Nanobody mutations at the surface of a TPM domain

The nanobody covers a patch of a TPM domain-containing protein from Actinomycetes where an exposed strand runs between helices and loops. Charged and polar side chains line one side of the patch, and the other is largely hydrophobic.

Target sequence: MPTTALSAAERAALDVTIRTAEQRCRAEISVFVGAASGDPRDFATSLHNTLVLPARSILIMVDPDRRVVEIVTGGHTRQLLTDDESAQAVAAMTERFAAGDLSGGLTRGIELLGDLAKD

Starting nanobody: QVQLQESGGGLVQPGGSLRLSCAASGFTFSGYSMSWVRQAPEKGLEWVSTIGWGGGNTYYKDSVKGRFTVSRDNAKNTLYLQMNSLKPEDAAQYYCARNSLKILKKPEALIDLRGQGTQVTVSS

This is the structural model for those sequences.
């Protein structure tokens, strides 16, 4: 999906969703929506490494055109969020993405991460 | 005009304390996570601490945890760093930084605004 799939209003609402999820868990959450170059997991891992505080961050990378989603955790955040829990969030997002609902998929995935990664 | 201005640096002896301040203007300060980063001579930028937009979540580099305290006053648009038990390895130019937006379209640096910095020198 092109970057125009998230309107200004959708980005603003998603920002609120991210901030709400961050208050439920002790992690910074970042979202990338755009073109991933090369291998999607390597690309997402490199992005995660450029974050201000990678060890305390969760990155959600979505490339709508390639139909890929990656969730990358850091050293501290992987203790909050298991691989199975990450897979749950990916599944919830890809279900909505397959229906053409990019913003709804991101919203559901982020809310689920906030619930799963708390405590 | 979007601005961040650091102050409070200086020369201290090992074990001493300094309190850094960062005055923000030109943007909705309370909407952003804010960070302190530092740069020693011949080194890259090093992350020190981050405080979430509401002030409830604080994060520290392991080597400063227990010695440094980050705080913010959203009513005064000001970020603070209380630095206690200072060590020679803490000497650096300290920068106040606004974390980038939470939603990215391009792989870009995730500190989208920082000030000119304030120098912290620790010498015996």
């Amino acid at each position: 999906m092109p970057t125009t799939a998230l309107s200004a209003a959708e980005r603003a609402a998603l920002d609120v969703t991210i901030r709400t999820a961050e208050q439920r868990c002790r992690a910074e959450i970042s979202v990338f929506v755009g073109a991933a170059s090369g291998d999607p997991r390597d690309f997402a891992t490199s992005l995660h490494n450029t974050l201000v505080l990678p060890a305390r961050s969760i990155l959600i990378m979505v490339d709508p055109d390639r139909r890929v989603v990656e969730i990358v955790t850091g050293g501290h955040t992987r203790q909050l969020l298991t691989d199975d829990e990450s897979a749950q969030a990916v599944a919830a997002m890809t279900e909505r993405f397959a229906a053409g609902d990019l913003s709804g998929g991101l919203t559901r995935g982020i809310e689920l991460l906030g619930d799963l990664a708390k405590d | 005009q979007v601005q961040l201005q650091e102050s409070g640096g200086g020369l201290v002896q090992p074990g001493g304390s300094l309190r850094l301040s960062c005055a923000a203007s030109g943007f909705t300060f309370s909407g952003y996570s804010m960070s302190w980063v530092r740069q020693a001579p011949e080194k890259g930028l090093e992350w020190v601490s981050t405080i979430g937009w509401g002030g409830g979540n604080t994060y520290y580099k392991d080597s400063v945890k227990g010695r440094f305290t980050v705080s913010r006053d959203n009513a005064k648009n000001t970020l603070y760093l209380q630095m206690n038990s200072l060590k020679p390895e803490d000497a650096a130019q300290y920068y106040c930084a606004r974390n980038s937006l939470k939603i990215l379209k391009k792989p870009e640096a995730l500190i989208d605004l920082r000030g000119q910095g304030t120098q912290v020198t620790v010498s015996s």

Residues are numbered sequentially along each chain, without an antibody numbering scheme. All structures and binding effects are model predictions, and experiments might show something different. Each design is made from the best one so far, called the baseline.

1. Problem: Binder T58 in CDR2 grazes target R26, while L110 in CDR3 rests against target T50 and L51. Is T58Q with L110H predicted to strengthen or weaken binding? Solution: Predicted to strengthen it, and both mutations enter the baseline. Q58 has no lasting contact, H110 only brushes target L47 and T50 to V52, and binder L104 loses its backbone hydrogen bond to target V33. These contacts do not explain the gain.

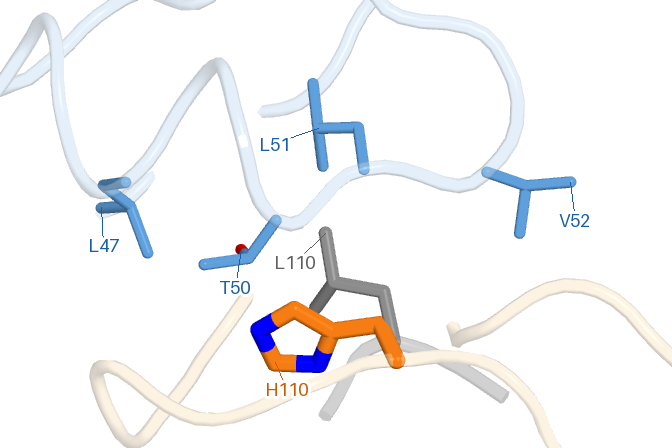
L110H is shown beside target L47, T50, L51 and V52, with the old side chain gray, the new one orange and target residues blue. Only one of the repeated predictions is pictured each time, with dashes for its possible hydrogen bonds; the discussion ignores those that don't recur across predictions.

2. Problem: In CDR2, G52 lightly touches target E28. Binder Y59 lies against target R26, A27, E28, L53 and R56 and hydrogen-bonds to the A27 backbone. Is complex formation favoured or disfavoured by G52L with Y59G? Solution: Strongly disfavoured in the prediction, so the baseline stays. No reliable binding arrangement emerges. Removing the broad tyrosine contact is a likely cause, though leucine may also crowd a space that suits glycine.

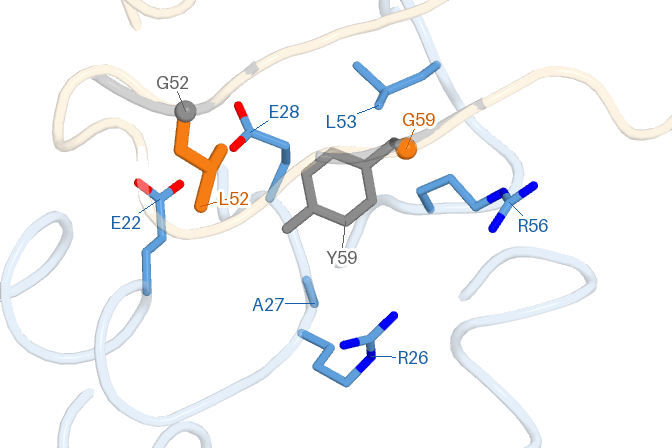
Y59G and G52L are laid onto the earlier design's pose, near target E22, R26, A27, E28, L53 and R56.

3. Problem: The backbone of G31 in CDR1 hydrogen-bonds to target R19, and N99 in CDR3 sits against target V52. Would G31E with N99L bind any differently from the baseline? Solution: Yes, far more weakly by prediction, and neither mutation is kept. The nanobody cannot be placed with confidence. Glutamate might strain the CDR1 backbone, or leucine might fit poorly where asparagine sits.

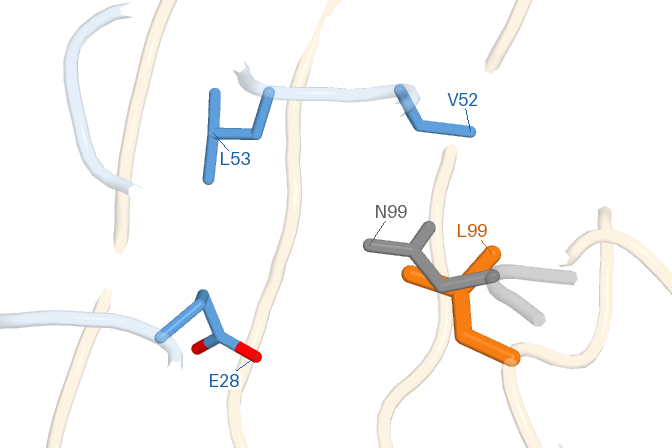
N99L is shown with target E28, V52 and L53.

4. Problem: Binder G31 bonds through its backbone to target R19, and Y59 spans target R26 to E28, L53 and R56. Would G31E with Y59W bind better or worse than the baseline? Solution: Much worse, the model predicts, so the pair is dropped. E31 only skims target R19. W59 keeps target E28, L53 and R56 but loses R26 and the A27 hydrogen bond, while framework Y60 and D62 lose their polar links to target R56. Tryptophan is bulkier and lacks tyrosine's hydroxyl, which may account for part of the loss.

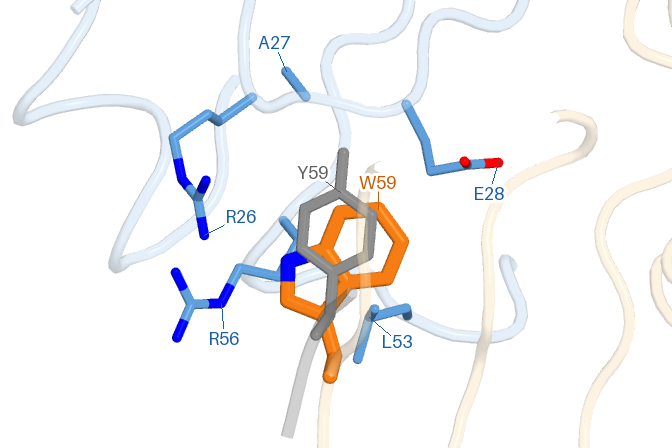
Y59W is shown among target R26, A27, E28, L53 and R56.

5. Problem: W53 in CDR2 leans on target R19 and Q23. L104 in CDR3 contacts target S30, F32 and L47 and pairs with the V31 backbone. Is W53T with L104Y predicted to strengthen or weaken binding? Solution: Predicted to weaken it greatly, leaving the baseline unchanged. The model finds no convincing complex. Threonine probably covers less of the helix, and tyrosine may be too large for the leucine site.

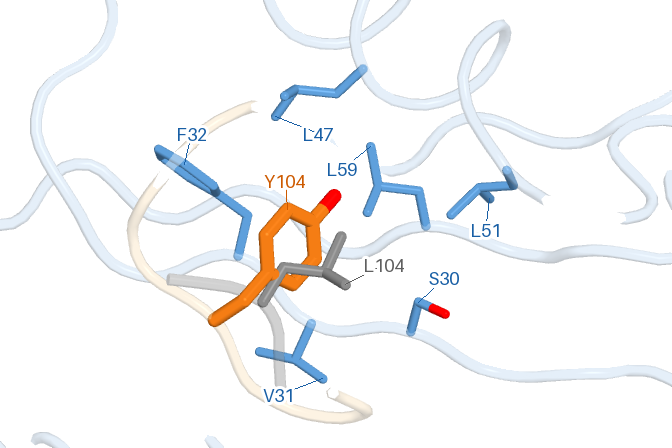
L104Y is shown near target S30, V31, F32, L47, L51 and L59.

6. Problem: In CDR3, I103 nestles against target R11, L14 and D15, and I111 meets target V52. Is complex formation favoured or disfavoured by I103M with I111F? Solution: Heavily disfavoured in the model, and both are set aside. The bound position becomes uncertain. Both replacements remain hydrophobic, which suggests that shape matters at one or both sites.

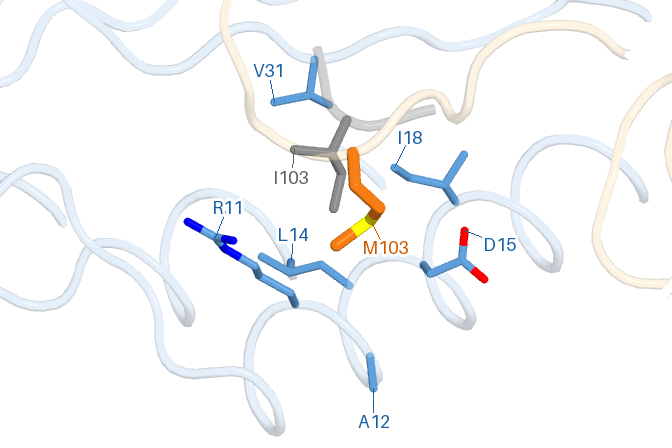
I103M is shown with target R11, L14, D15 and I18.

7. Problem: K102 in CDR3 forms salt bridges with target E22 and E28, lies along I18 and pairs with the V31 backbone. Binder G31 bonds to target R19. Would G31D with K102R bind any differently from the baseline? Solution: Yes, it is expected to bind much more weakly and is not retained. No dependable pose results. Arginine preserves the charge, but its broad tip may not fit between the glutamates; losing the glycine could also contribute.

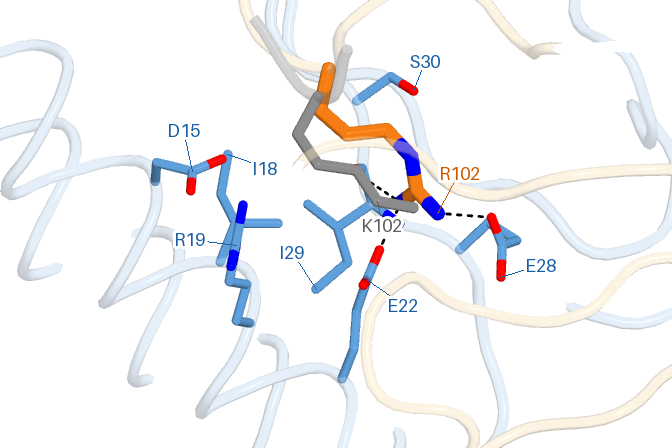
K102R is shown near target D15, I18, R19, E22 and E28.

8. Problem: S35 in CDR1 just reaches target V52, and G54 in CDR2 has no consistent target contact. Would S35T with G54D bind better or worse than the baseline? Solution: Better, by prediction, and this becomes the baseline. T35 now presses on target V52, D54 hydrogen-bonds to target Q23, and binder W53 gains a bond to the target's R19 backbone. Binder K105 also no longer sits close to the like charge of target R11. The added methyl group and the new polar contacts may both help.

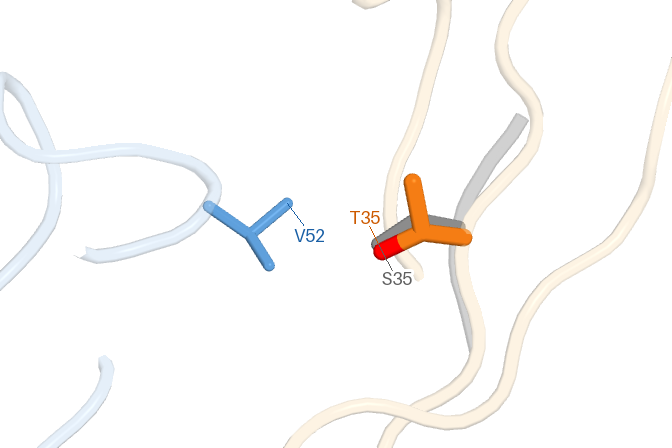
S35T is shown beside target V52.

9. Problem: Binder K102 bridges target E22 and E28, and binder I111 lies against target V52. Is K102I with I111F predicted to strengthen or weaken binding? Solution: Predicted to weaken it sharply, so the baseline holds. The complex cannot be modelled reliably. Isoleucine cannot form salt bridges, a plausible cause, but I111F also appears in design 6 and may share responsibility.

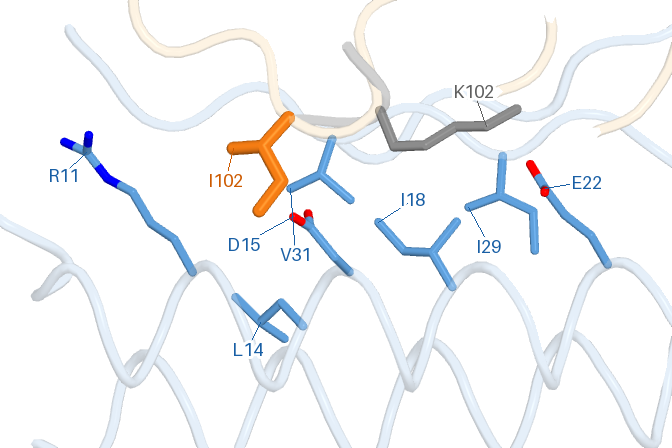
K102I is shown near target I18, E22, I29 and V31.

10. Problem: N57 in CDR2 hydrogen-bonds to target R26 and the backbones of E22 and C25. Binder L104 contacts target V31, F32 and L47. Is complex formation favoured or disfavoured by N57S with L104M? Solution: Predicted to be strongly disfavoured, and the pair is discarded. M104 keeps those contacts and adds a backbone bond to target V33, but S57 holds nothing steadily. Binder T35, W53 and Y59 lose contacts too, and K105 again approaches target R11. Serine is probably too short to maintain asparagine's network, although its effect is not isolated.

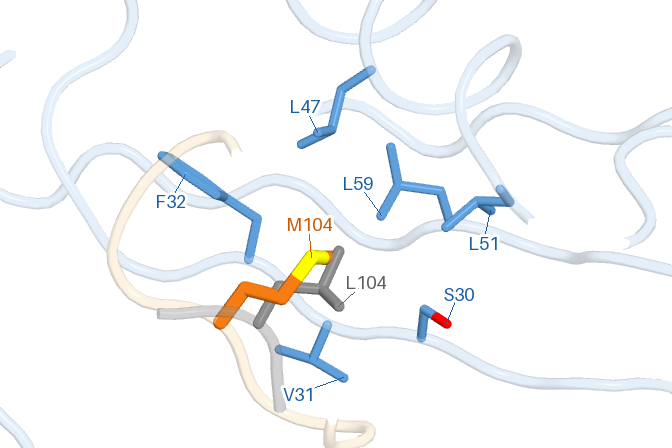
L104M is shown with target V31, F32, L47 and L51.

11. Problem: Binder K102 pairs with target E22 and E28, while P107, further along CDR3, rests on target F43. Would K102R with P107M bind any differently from the baseline? Solution: Yes, computed binding is far weaker, and neither is carried forward. No trustworthy placement is found. As in design 7, arginine may fit badly, and replacing proline could also loosen the loop.

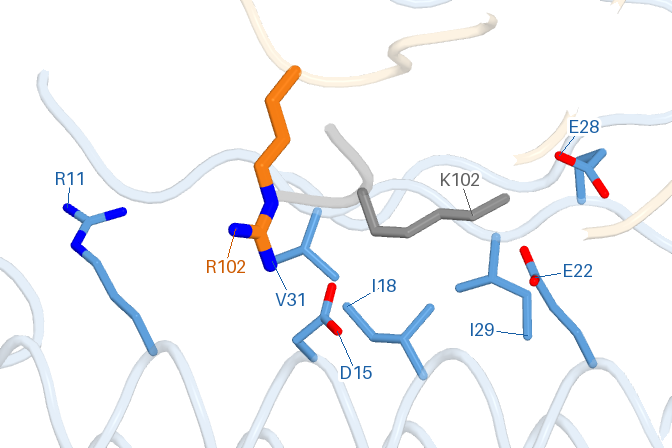
K102R is laid onto the earlier design's pose, near target I18, E22, E28 and V31.

12. Problem: Binder K102 reaches target E22 and E28, and its neighbour I103 fits against target R11, L14 and I18. Would K102L with I103D bind better or worse than the baseline? Solution: Far worse in the prediction, so the baseline remains. The model settles on no credible pose. The pair removes a positive charge near acidic residues and puts a negative one against hydrophobic ones, and either could be costly.

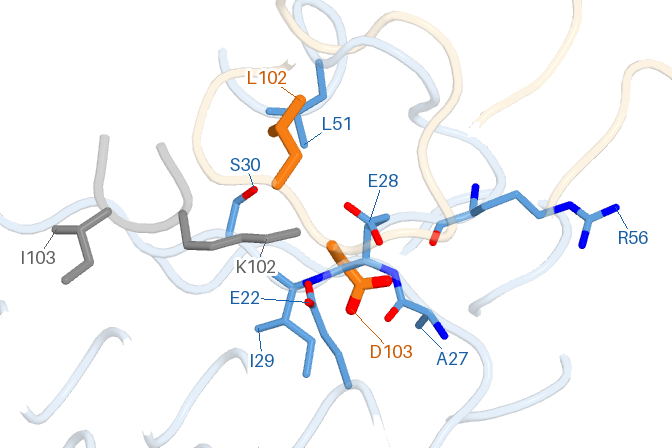
K102L and I103D are laid onto the earlier design's pose, with target E22, A27, E28, I29 and S30.

13. Problem: Binder Y59 covers target R26 to E28, L53 and R56, while E108 in CDR3 only brushes target L47 and T50. Is Y59L with E108Y predicted to strengthen or weaken binding? Solution: Predicted to weaken it severely, and both are left behind. The bound geometry is unresolved. Together with designs 2 and 4, this suggests that position 59 needs tyrosine's ring and hydroxyl, though each design carries a second mutation.

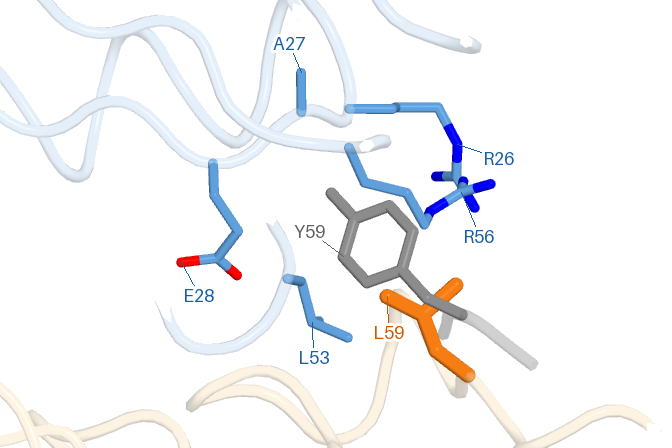
Y59L is shown among target R26, A27, E28, L53 and R56.

14. Problem: The binder's T50, in CDR2, touches target L53, and its L104 sits against target F32 and L47. Is complex formation favoured or disfavoured by T50L with L104V? Solution: Greatly disfavoured, according to the model, and the baseline stands. L50 spreads over target E28, V52 and L53. V104 adds a backbone bond to target V33 but loses L47. Binder Y59 and K102 lose their packing against target A27 and E22, respectively. Valine may be too short, and the larger L50 may displace its neighbours.

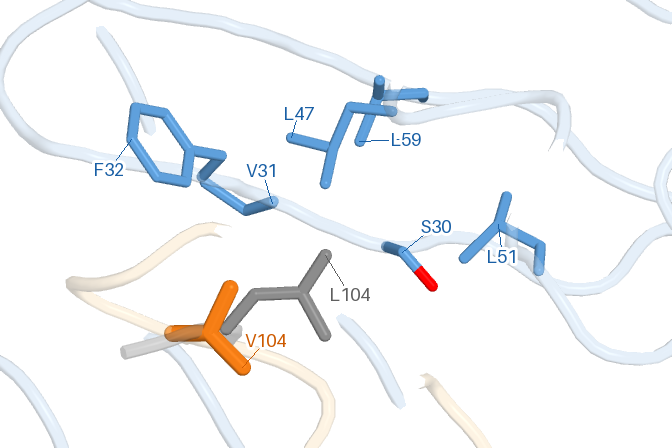
L104V is shown near target V31, F32, L47 and L51.

15. Problem: Binder L104 lies against target F32 and L47, which K106 in CDR3 also touches lightly. Would L104V with K106A bind any differently from the baseline? Solution: Yes, much more weakly as modelled, so neither is adopted. Both positions lose target L47, and binder K102 no longer lies snugly against target E22. V104 bonds to the backbones of target V31 and V33, but as in design 14, this apparently cannot make up for lost side-chain contact.

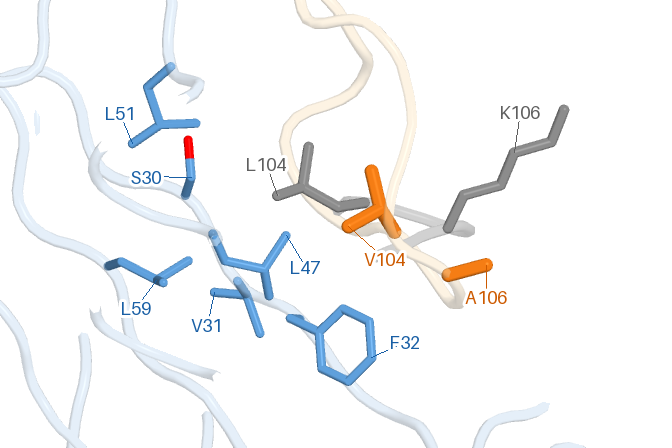
L104V and K106A are shown with target S30, V31, F32 and L47.

16. Problem: In CDR3, A109 skims target T50 and L51, and H110 has no persistent contact in the current baseline. Would A109G with H110G bind better or worse than the baseline? Solution: Better, the model predicts, and both are kept. Each glycine hydrogen-bonds through its backbone to target T50, and binder P107 gains contact with target F32. Glycine's flexibility probably lets the loop settle closer to the target.

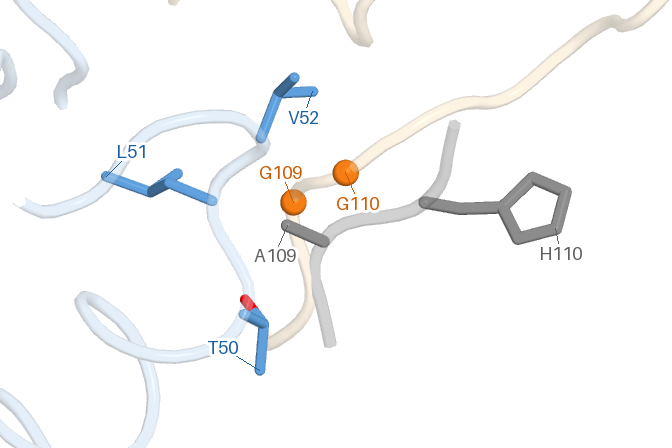
A109G and H110G are shown beside target T50, L51 and V52.

Design 16 is the best overall, with a confidently modelled interface and far better predicted binding than the start. Relative to the starting nanobody, it carries S35T, G54D, T58Q, A109G and L110G.

Final nanobody: QVQLQESGGGLVQPGGSLRLSCAASGFTFSGYSMTWVRQAPEKGLEWVSTIGWDGGNQYYKDSVKGRFTVSRDNAKNTLYLQMNSLKPEDAAQYYCARNSLKILKKPEGGIDLRGQGTQVTVSS

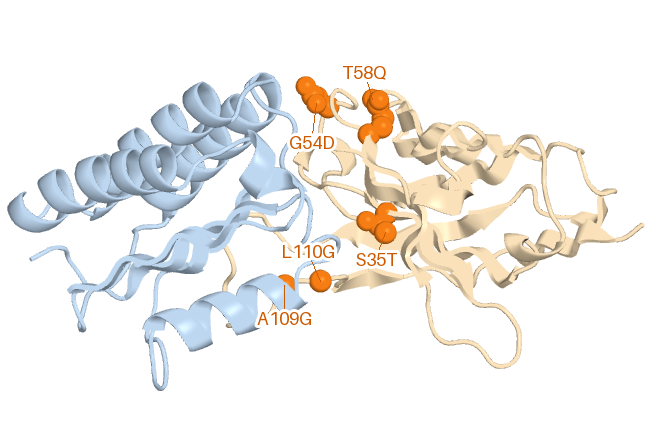
The final complex is shown with the target pale blue, the binder pale orange and the side chains that differ from the start as orange spheres.

The predictions favour a binder whose CDR3 pairs with the target's backbone at V31 and fills the surface on either side. That means lysine at 102 for target E22 and E28, isoleucine at 103 against the helix, leucine at 104 reaching target F32 and L47, and proline at 107 beside target F32 and F43. Glycines at 109 and 110 appear to let the backbone reach target T50.

In CDR2, they favour tryptophan at 53 over target R19 and Q23, with asparagine at 57 and tyrosine at 59 bonding to the target's backbone. Aspartate at 54 and CDR1 threonine at 35 add contacts with target Q23 and V52.

Because the mutations come in pairs, each single-position preference is an inference. The predictions argue against replacing binder K102, I103, L104 or Y59, even with similar residues, and suggest avoiding a shorter side chain at 57, an acidic one at 31 or phenylalanine at 111.